Biochemist: Which surface does this minibinder cover on its target, the tRNA threonylcarbamoyladenosine biosynthesis protein TsaE from Bacteriovoracales?

The target is: MSEKLIREWKKVFAADLAYVAHEMKDAVNPKALILLDGPMGAGKTTFAKTFISDDETFSPSYAVLSETNTVLHADFYRLKNSDEIYHLELPLYLEDKNYFLVEWGKAYLKTILKELPEEFDVYALEIEVNSQAQKEDDDKSSFSRNFTLKKLEEY

The 85-residue starting binder is: MTIVEKLIEALDDILTEEDAEKYKELLEEELAKFGDNYSVEDLWEVSDDVVYNAFLAGLDDEAEEINESFKYLIDEYEEEQKANQ

Here is the predicted structure of the unmutated complex.
Amino acid sequence: MSEKLIREWKKVFAADLAYVAHEMKDAVNPKALILLDGPMGAGKTTFAKTFISDDETFSPSYAVLSETNTVLHADFYRLKNSDEIYHLELPLYLEDKNYFLVEWGKAYLKTILKELPEEFDVYALEIEVNSQAQKEDDDKSSFSRNFTLKKLEEY
Amino acid sequence: MTIVEKLIEALDDILTEEDAEKYKELLEEELAKFGDNYSVEDLWEVSDDVVYNAFLAGLDDEAEEINESFKYLIDEYEEEQKANQ
């Protein structure tokens, strides 16, 4: 598989997240899997919540998955192996969704692709913290981020 | 052995010599972004990046083996950190 650059957003602050999420929905083909990538504290969960904030219907019964009418959100941080993904019954949840947002999903992409409906295109969103912080302030929440959206294509 | 040395040894055990050198360089480059003080979560991020890149390169079975080995080693490391607290 190869990655094709689709869009970049530079110097993104918290106030810009709604704008980035809106532009991302225009930049991807729904239905879309979006792998959220970046170190702890980069803003993956905050971005995911912003992306889905206009629909507050969550199903928190399973710590790994939550959903709205149009979005499935997964966080695979605590998974032990790829076999656990088959127990989530992803095809059932994804049937009526336009977006599948996955945190910590990169290591499981092979298994995710086996479960992913064919109509979903696959993207990776890389979130990078623009760190200038030195001695006096280590609060990463105040730093800007760069967002890079790439499409994964089978070749 | 440090956790990083264990991860490197796993790459040597799973990959060909040529591929192992490439992915050891990737591992070291990703770790350098965190400096000398990386957390367990930083190790998970680096692990995910290595596995992902191996899968994109078409090393499907090797990527799965790396993922299983890295998760075991990092889980063991995390337990050691908690016990030494």

Structural biologist: Mostly loops, including target Gly38 to Met40, Tyr77 and Trp104 to Tyr108, plus nearby helix and strand residues and the N-terminus. The binder meets them mainly with helices 3 and 4. All structures and outcomes here come from computation rather than measurement.

Biochemist: What does the first trial, Val51Arg in helix 3, do?

Structural biologist: Binder Val51 rests against target Ala107. The variant is far less likely to bind, by the model, and has no reliable placement. A long, charged side chain probably cannot fit there.

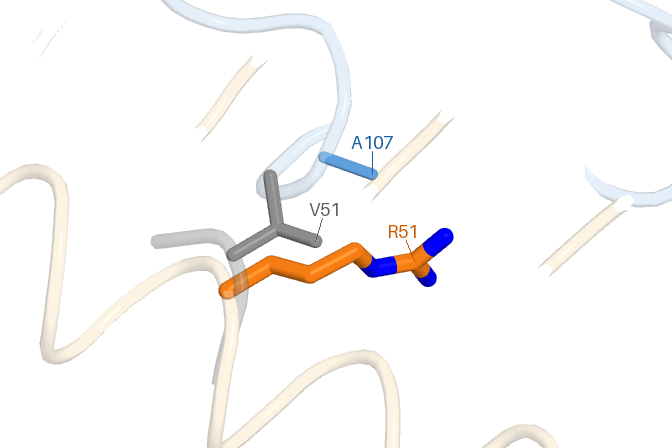
Val51Arg beside target Ala107, with the old side chain gray, the new one orange and target residues blue. In every panel, a dashed line is a polar contact in that particular model; only those that persist from model to model count as bonds in the text.

Biochemist: And the neighboring mutation, Tyr52His?

Structural biologist: The tyrosine hydrogen-bonds to target Glu3 and lies against Lys106, Leu109 and Leu152. Histidine ranks far lower than the start, with no dependable pose. A smaller, more polar ring may cover those leucines poorly.

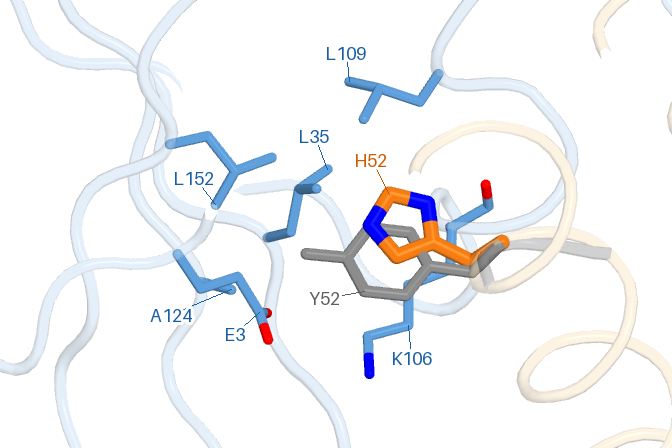
Tyr52His, overlaid on the earlier pose, with target Glu3, Lys106, Leu109 and Leu152.

Biochemist: What about Phe55Gln, further along helix 3?

Structural biologist: The phenylalanine touches target Met1, Leu109, Lys110 and Leu113. Glutamine ranks higher, making this the running best. It hydrogen-bonds to the backbone of target Lys106, Leu109 and Lys110, which suggests that this spot suits an amide better than a nonpolar ring. Target Lys110 also switches its salt bridge from binder Asp61 to Asp60, and binder Asp75 loses its bridge to target Lys80.

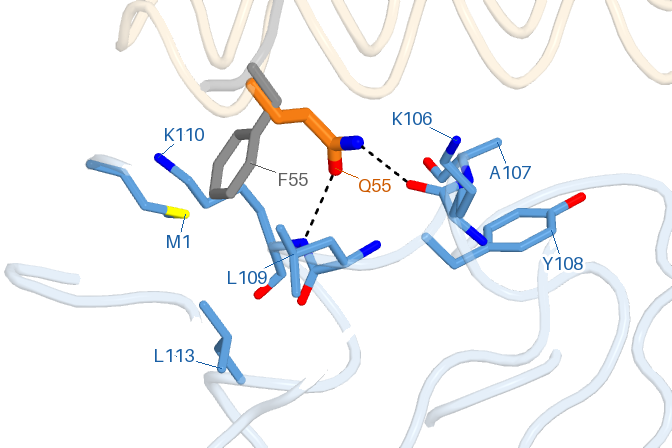
Phe55Gln with target Met1, Lys106, Leu109, Lys110 and Leu113.

Biochemist: With Gln55 carried forward, how does Lys71Asp in helix 4 fare?

Structural biologist: The lysine only grazes target Leu79, Lys80, Ala107 and Tyr108. The variant comes out far behind in the prediction. Aspartate makes no lasting contact, and such faint contacts don't explain so large a drop.

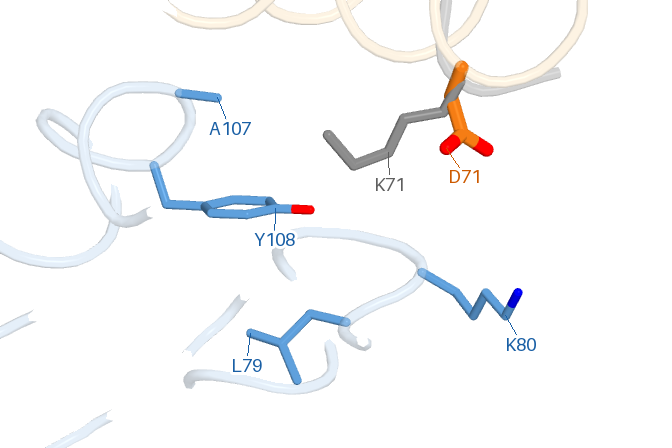
Lys71Asp with target Leu79, Lys80, Ala107 and Tyr108.

Biochemist: And Glu45Asn together with Val51Tyr?

Structural biologist: Binder Glu45, in helix 3, lies on target Gly38, Pro39 and Trp104, near the similarly charged Asp37, while the valine meets target Ala107. The pair ranks far lower and cannot be placed reliably. Crowding at position 51 would fit the arginine result, but neither mutation is isolated.

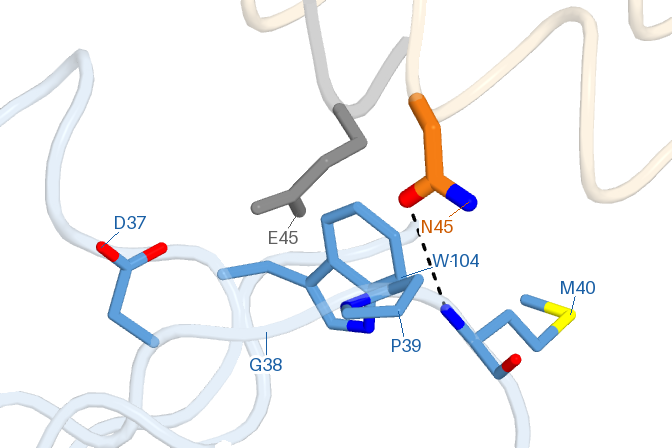
Glu45Asn with target Asp37, Gly38, Pro39 and Trp104.

Biochemist: What does Val51Trp do alone?

Structural biologist: It again replaces the valine facing target Ala107. The design is far less likely to bind, by the model, and its pose is uncertain. Since tryptophan is uncharged, bulk looks like the shared problem at this position.

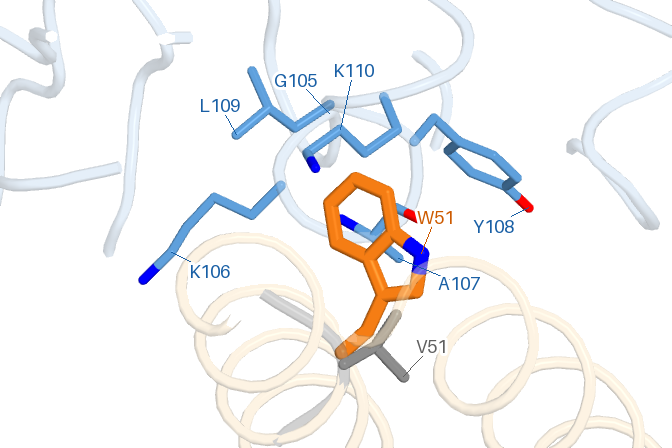
Val51Trp, overlaid on the earlier pose, with target Gly105 through Lys110.

Biochemist: How about Leu56Tyr in helix 3?

Structural biologist: The leucine touches target Met1 and Glu3, with a backbone-to-backbone hydrogen bond to Met1. Tyrosine ranks far lower. It still meets Met1 but not Glu3, and binder Tyr52 also stops packing against that glutamate. The larger ring may disturb the fit at the target's N-terminus.

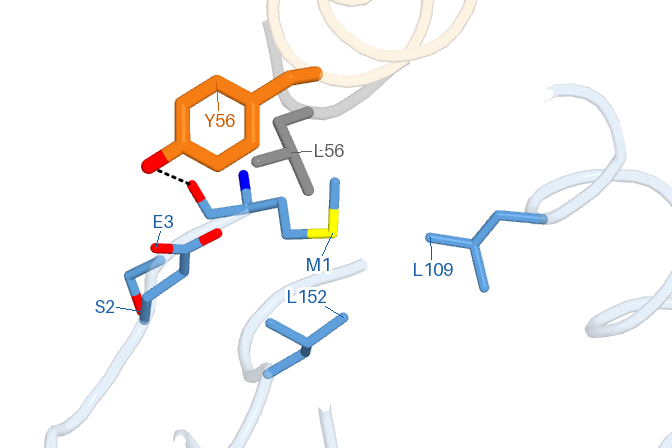
Leu56Tyr with target Met1, Ser2 and Glu3.

Biochemist: And Asp60Glu in helix 4?

Structural biologist: The aspartate forms a salt bridge with target Lys110. Glutamate comes out behind in the prediction. The bridge survives and contacts appear elsewhere, but binder Gln55 loses a backbone hydrogen bond to that lysine. Perhaps the extra length shifts their shared partner.

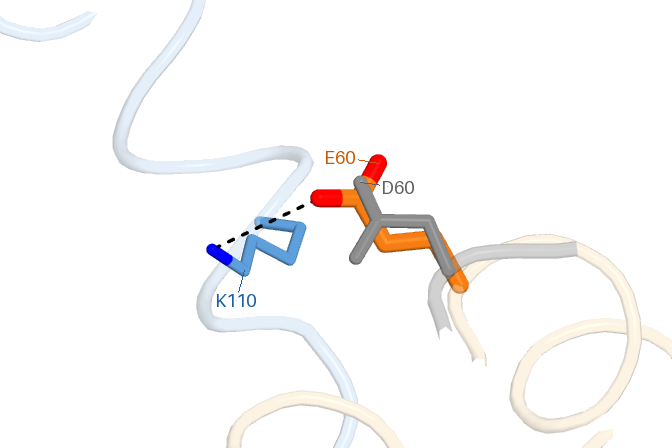
Asp60Glu with target Lys110.

Biochemist: What happens with Trp44Phe plus Tyr52Met?

Structural biologist: The tryptophan, in helix 3, lies against target Tyr77 and Trp104, and the tyrosine spans target Glu3, Lys106, Leu109 and Leu152. The pair ranks about level with the running best and is not kept. Phenylalanine retains both aromatic partners, while methionine retains only Lys106. New polar contacts elsewhere, including a salt bridge from binder Glu45 to target Lys106, may compensate.

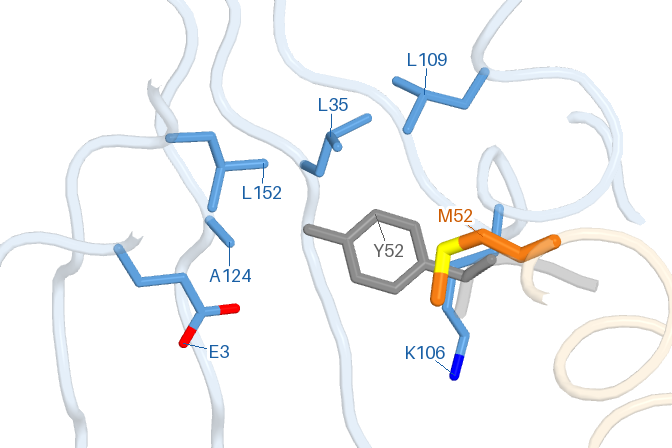
Tyr52Met with target Glu3, Lys106, Leu109 and Leu152.

Biochemist: And Trp44Ala by itself?

Structural biologist: That removes the ring lying against target Tyr77 and Trp104. The variant comes out ahead in the prediction and becomes the running best. Alanine touches only Trp104, so the contacts don't account for the gain. Tryptophan may simply be too bulky to sit comfortably.

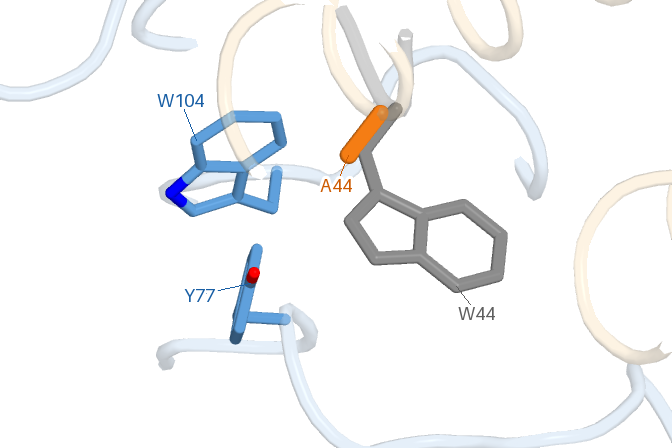
Trp44Ala with target Tyr77 and Trp104.

Biochemist: On that background, what about Glu45Leu with Leu56Tyr?

Structural biologist: The glutamate touches target Pro39 and Trp104 near Asp37, and binder Leu56 meets target Met1 and Glu3. This design ranks far lower. The new leucine covers target Gly38, Pro39 and Trp104, while the tyrosine touches only Met1. Leu56Tyr alone has a similar cost, so it is the likelier cause.

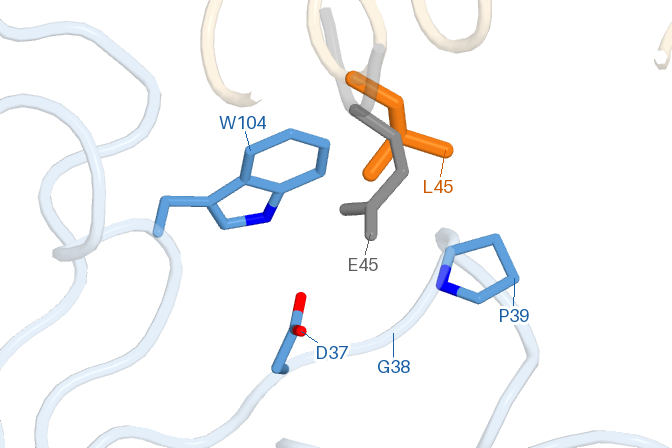
Glu45Leu with target Asp37, Gly38, Pro39 and Trp104.

Biochemist: And Ala44Leu with Glu45Tyr?

Structural biologist: The alanine touches target Trp104, and the glutamate still sits near target Asp37. The pair is more likely to bind, by the model, and becomes the running best. Leucine reaches target Tyr77, tyrosine covers Gly38, Pro39 and Trp104, and binder Leu56 regains its backbone hydrogen bond with target Met1. Trading charge repulsion for packing plausibly helps, though neither mutation can take the credit alone.

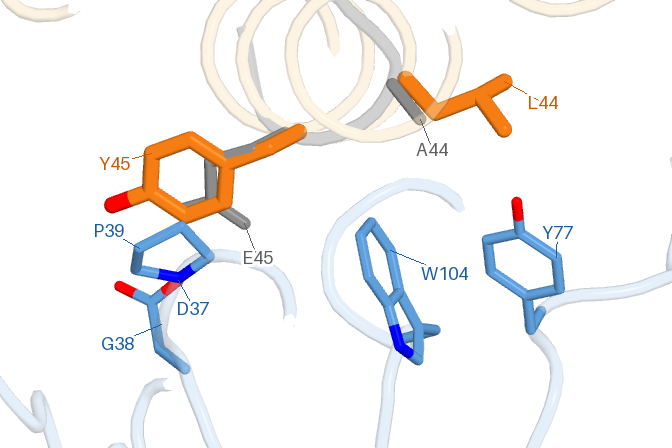
Ala44Leu and Glu45Tyr with target Asp37, Gly38, Pro39, Tyr77 and Trp104.

Biochemist: With both carried forward, what does Tyr45His do?

Structural biologist: The tyrosine covers target Gly38, Pro39 and Trp104. Histidine ranks about the same, so tyrosine stays. The contacts are unchanged, suggesting that either flat ring can serve.

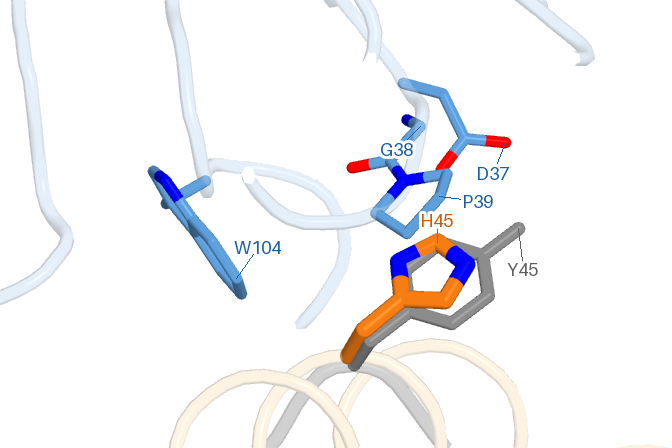
Tyr45His with target Asp37, Gly38, Pro39 and Trp104.

Biochemist: And Glu41Asp in helix 3?

Structural biologist: The glutamate leans on target Met40 and Tyr77. The prediction is about even, and glutamate stays. Aspartate keeps both partners and adds a hydrogen bond to Tyr77, which may do little more than replace one to water.

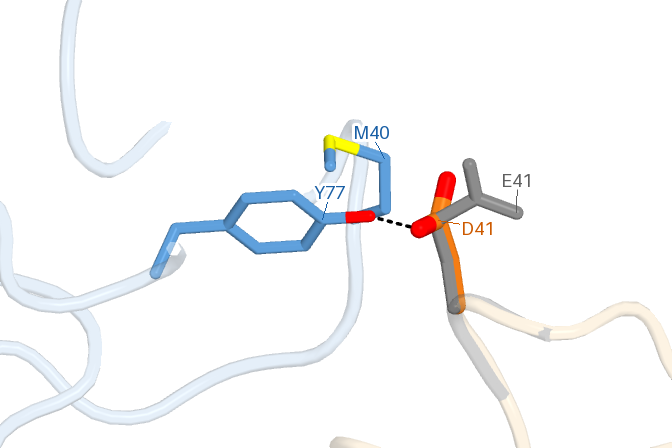
Glu41Asp with target Met40 and Tyr77.

Biochemist: How does Asn67Ile in helix 4 compare?

Structural biologist: The asparagine just brushes target Lys80, Asn81, Ala107 and Tyr108. Isoleucine ranks lower, although it settles against Ala107 and Tyr108, and binder Glu64 gains a hydrogen bond to target Thr111. The contacts leave this loss unexplained.

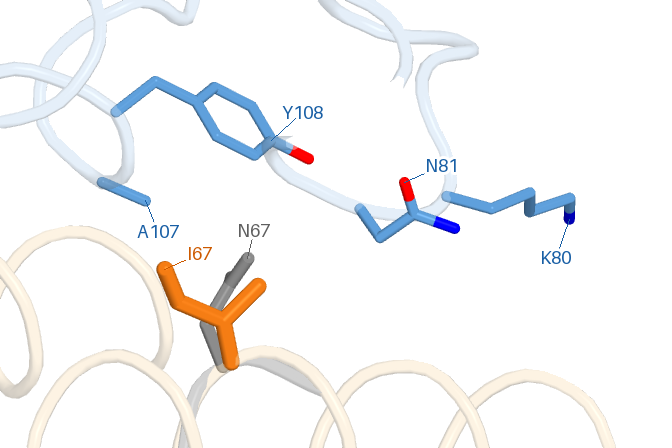
Asn67Ile with target Lys80, Asn81, Ala107 and Tyr108.

Biochemist: And Asp75Gly in the same helix?

Structural biologist: In the running best, the aspartate forms a salt bridge with target Lys80. Glycine is about as likely to bind, by the model, and is not kept. It has no stable target contact, while binder Asn67 now meets target Tyr108. The bridge comes and goes among variants, so it probably contributes little.

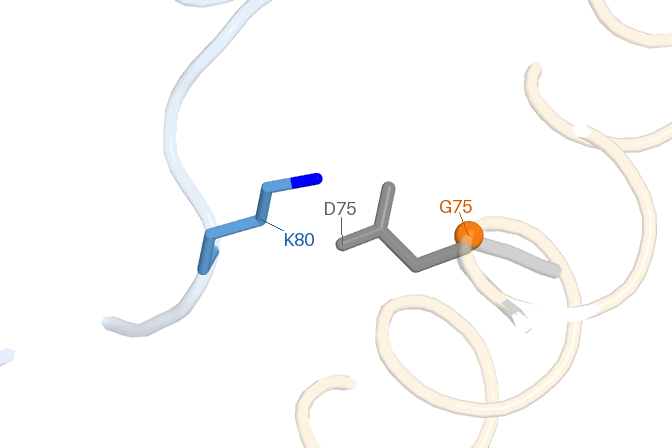
Asp75Gly with target Lys80.

Biochemist: Which design is best overall?

Structural biologist: The one carrying Trp44Leu, Glu45Tyr and Phe55Gln relative to the start. It ranks far higher than the starting binder, and its interface is predicted with confidence.

Its sequence is: MTIVEKLIEALDDILTEEDAEKYKELLEEELAKFGDNYSVEDLLYVSDDVVYNAQLAGLDDEAEEINESFKYLIDEYEEEQKANQ

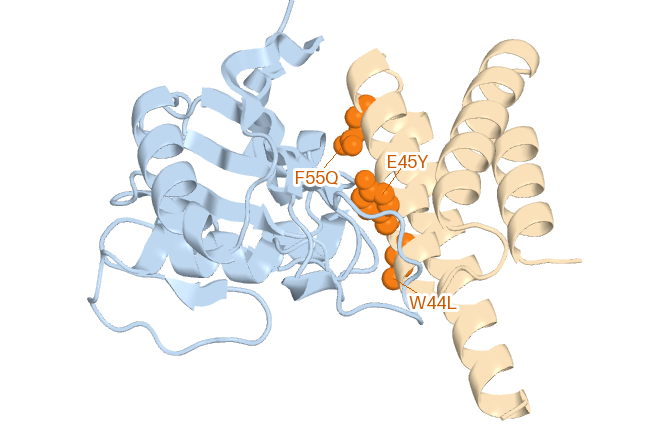
The whole final complex, with the target pale blue, the binder pale orange and side chains that differ from the start as orange spheres.

Biochemist: So what does this target want from a binder?

Structural biologist: The predictions favor an interface carried by helix 3. That means a compact Val51 against target Ala107, Gln55 bonding to the target backbone, and Leu56 at the target's N-terminus. They favor alanine over tryptophan at binder position 44, and better still leucine there paired with tyrosine or histidine at 45, over target Pro39 and Trp104. Position 52 seems to need some nonpolar bulk: tyrosine serves, and methionine is tolerated alongside binder Phe44. In helix 4, they favor the short Asp60 against target Lys110, and keeping binder Asn67 and Lys71, while positions 41 and 75 tolerate the changes tried. They disfavor large side chains at 51, histidine at 52, tyrosine at 56 and, more tentatively, an acid at 45 beside target Asp37.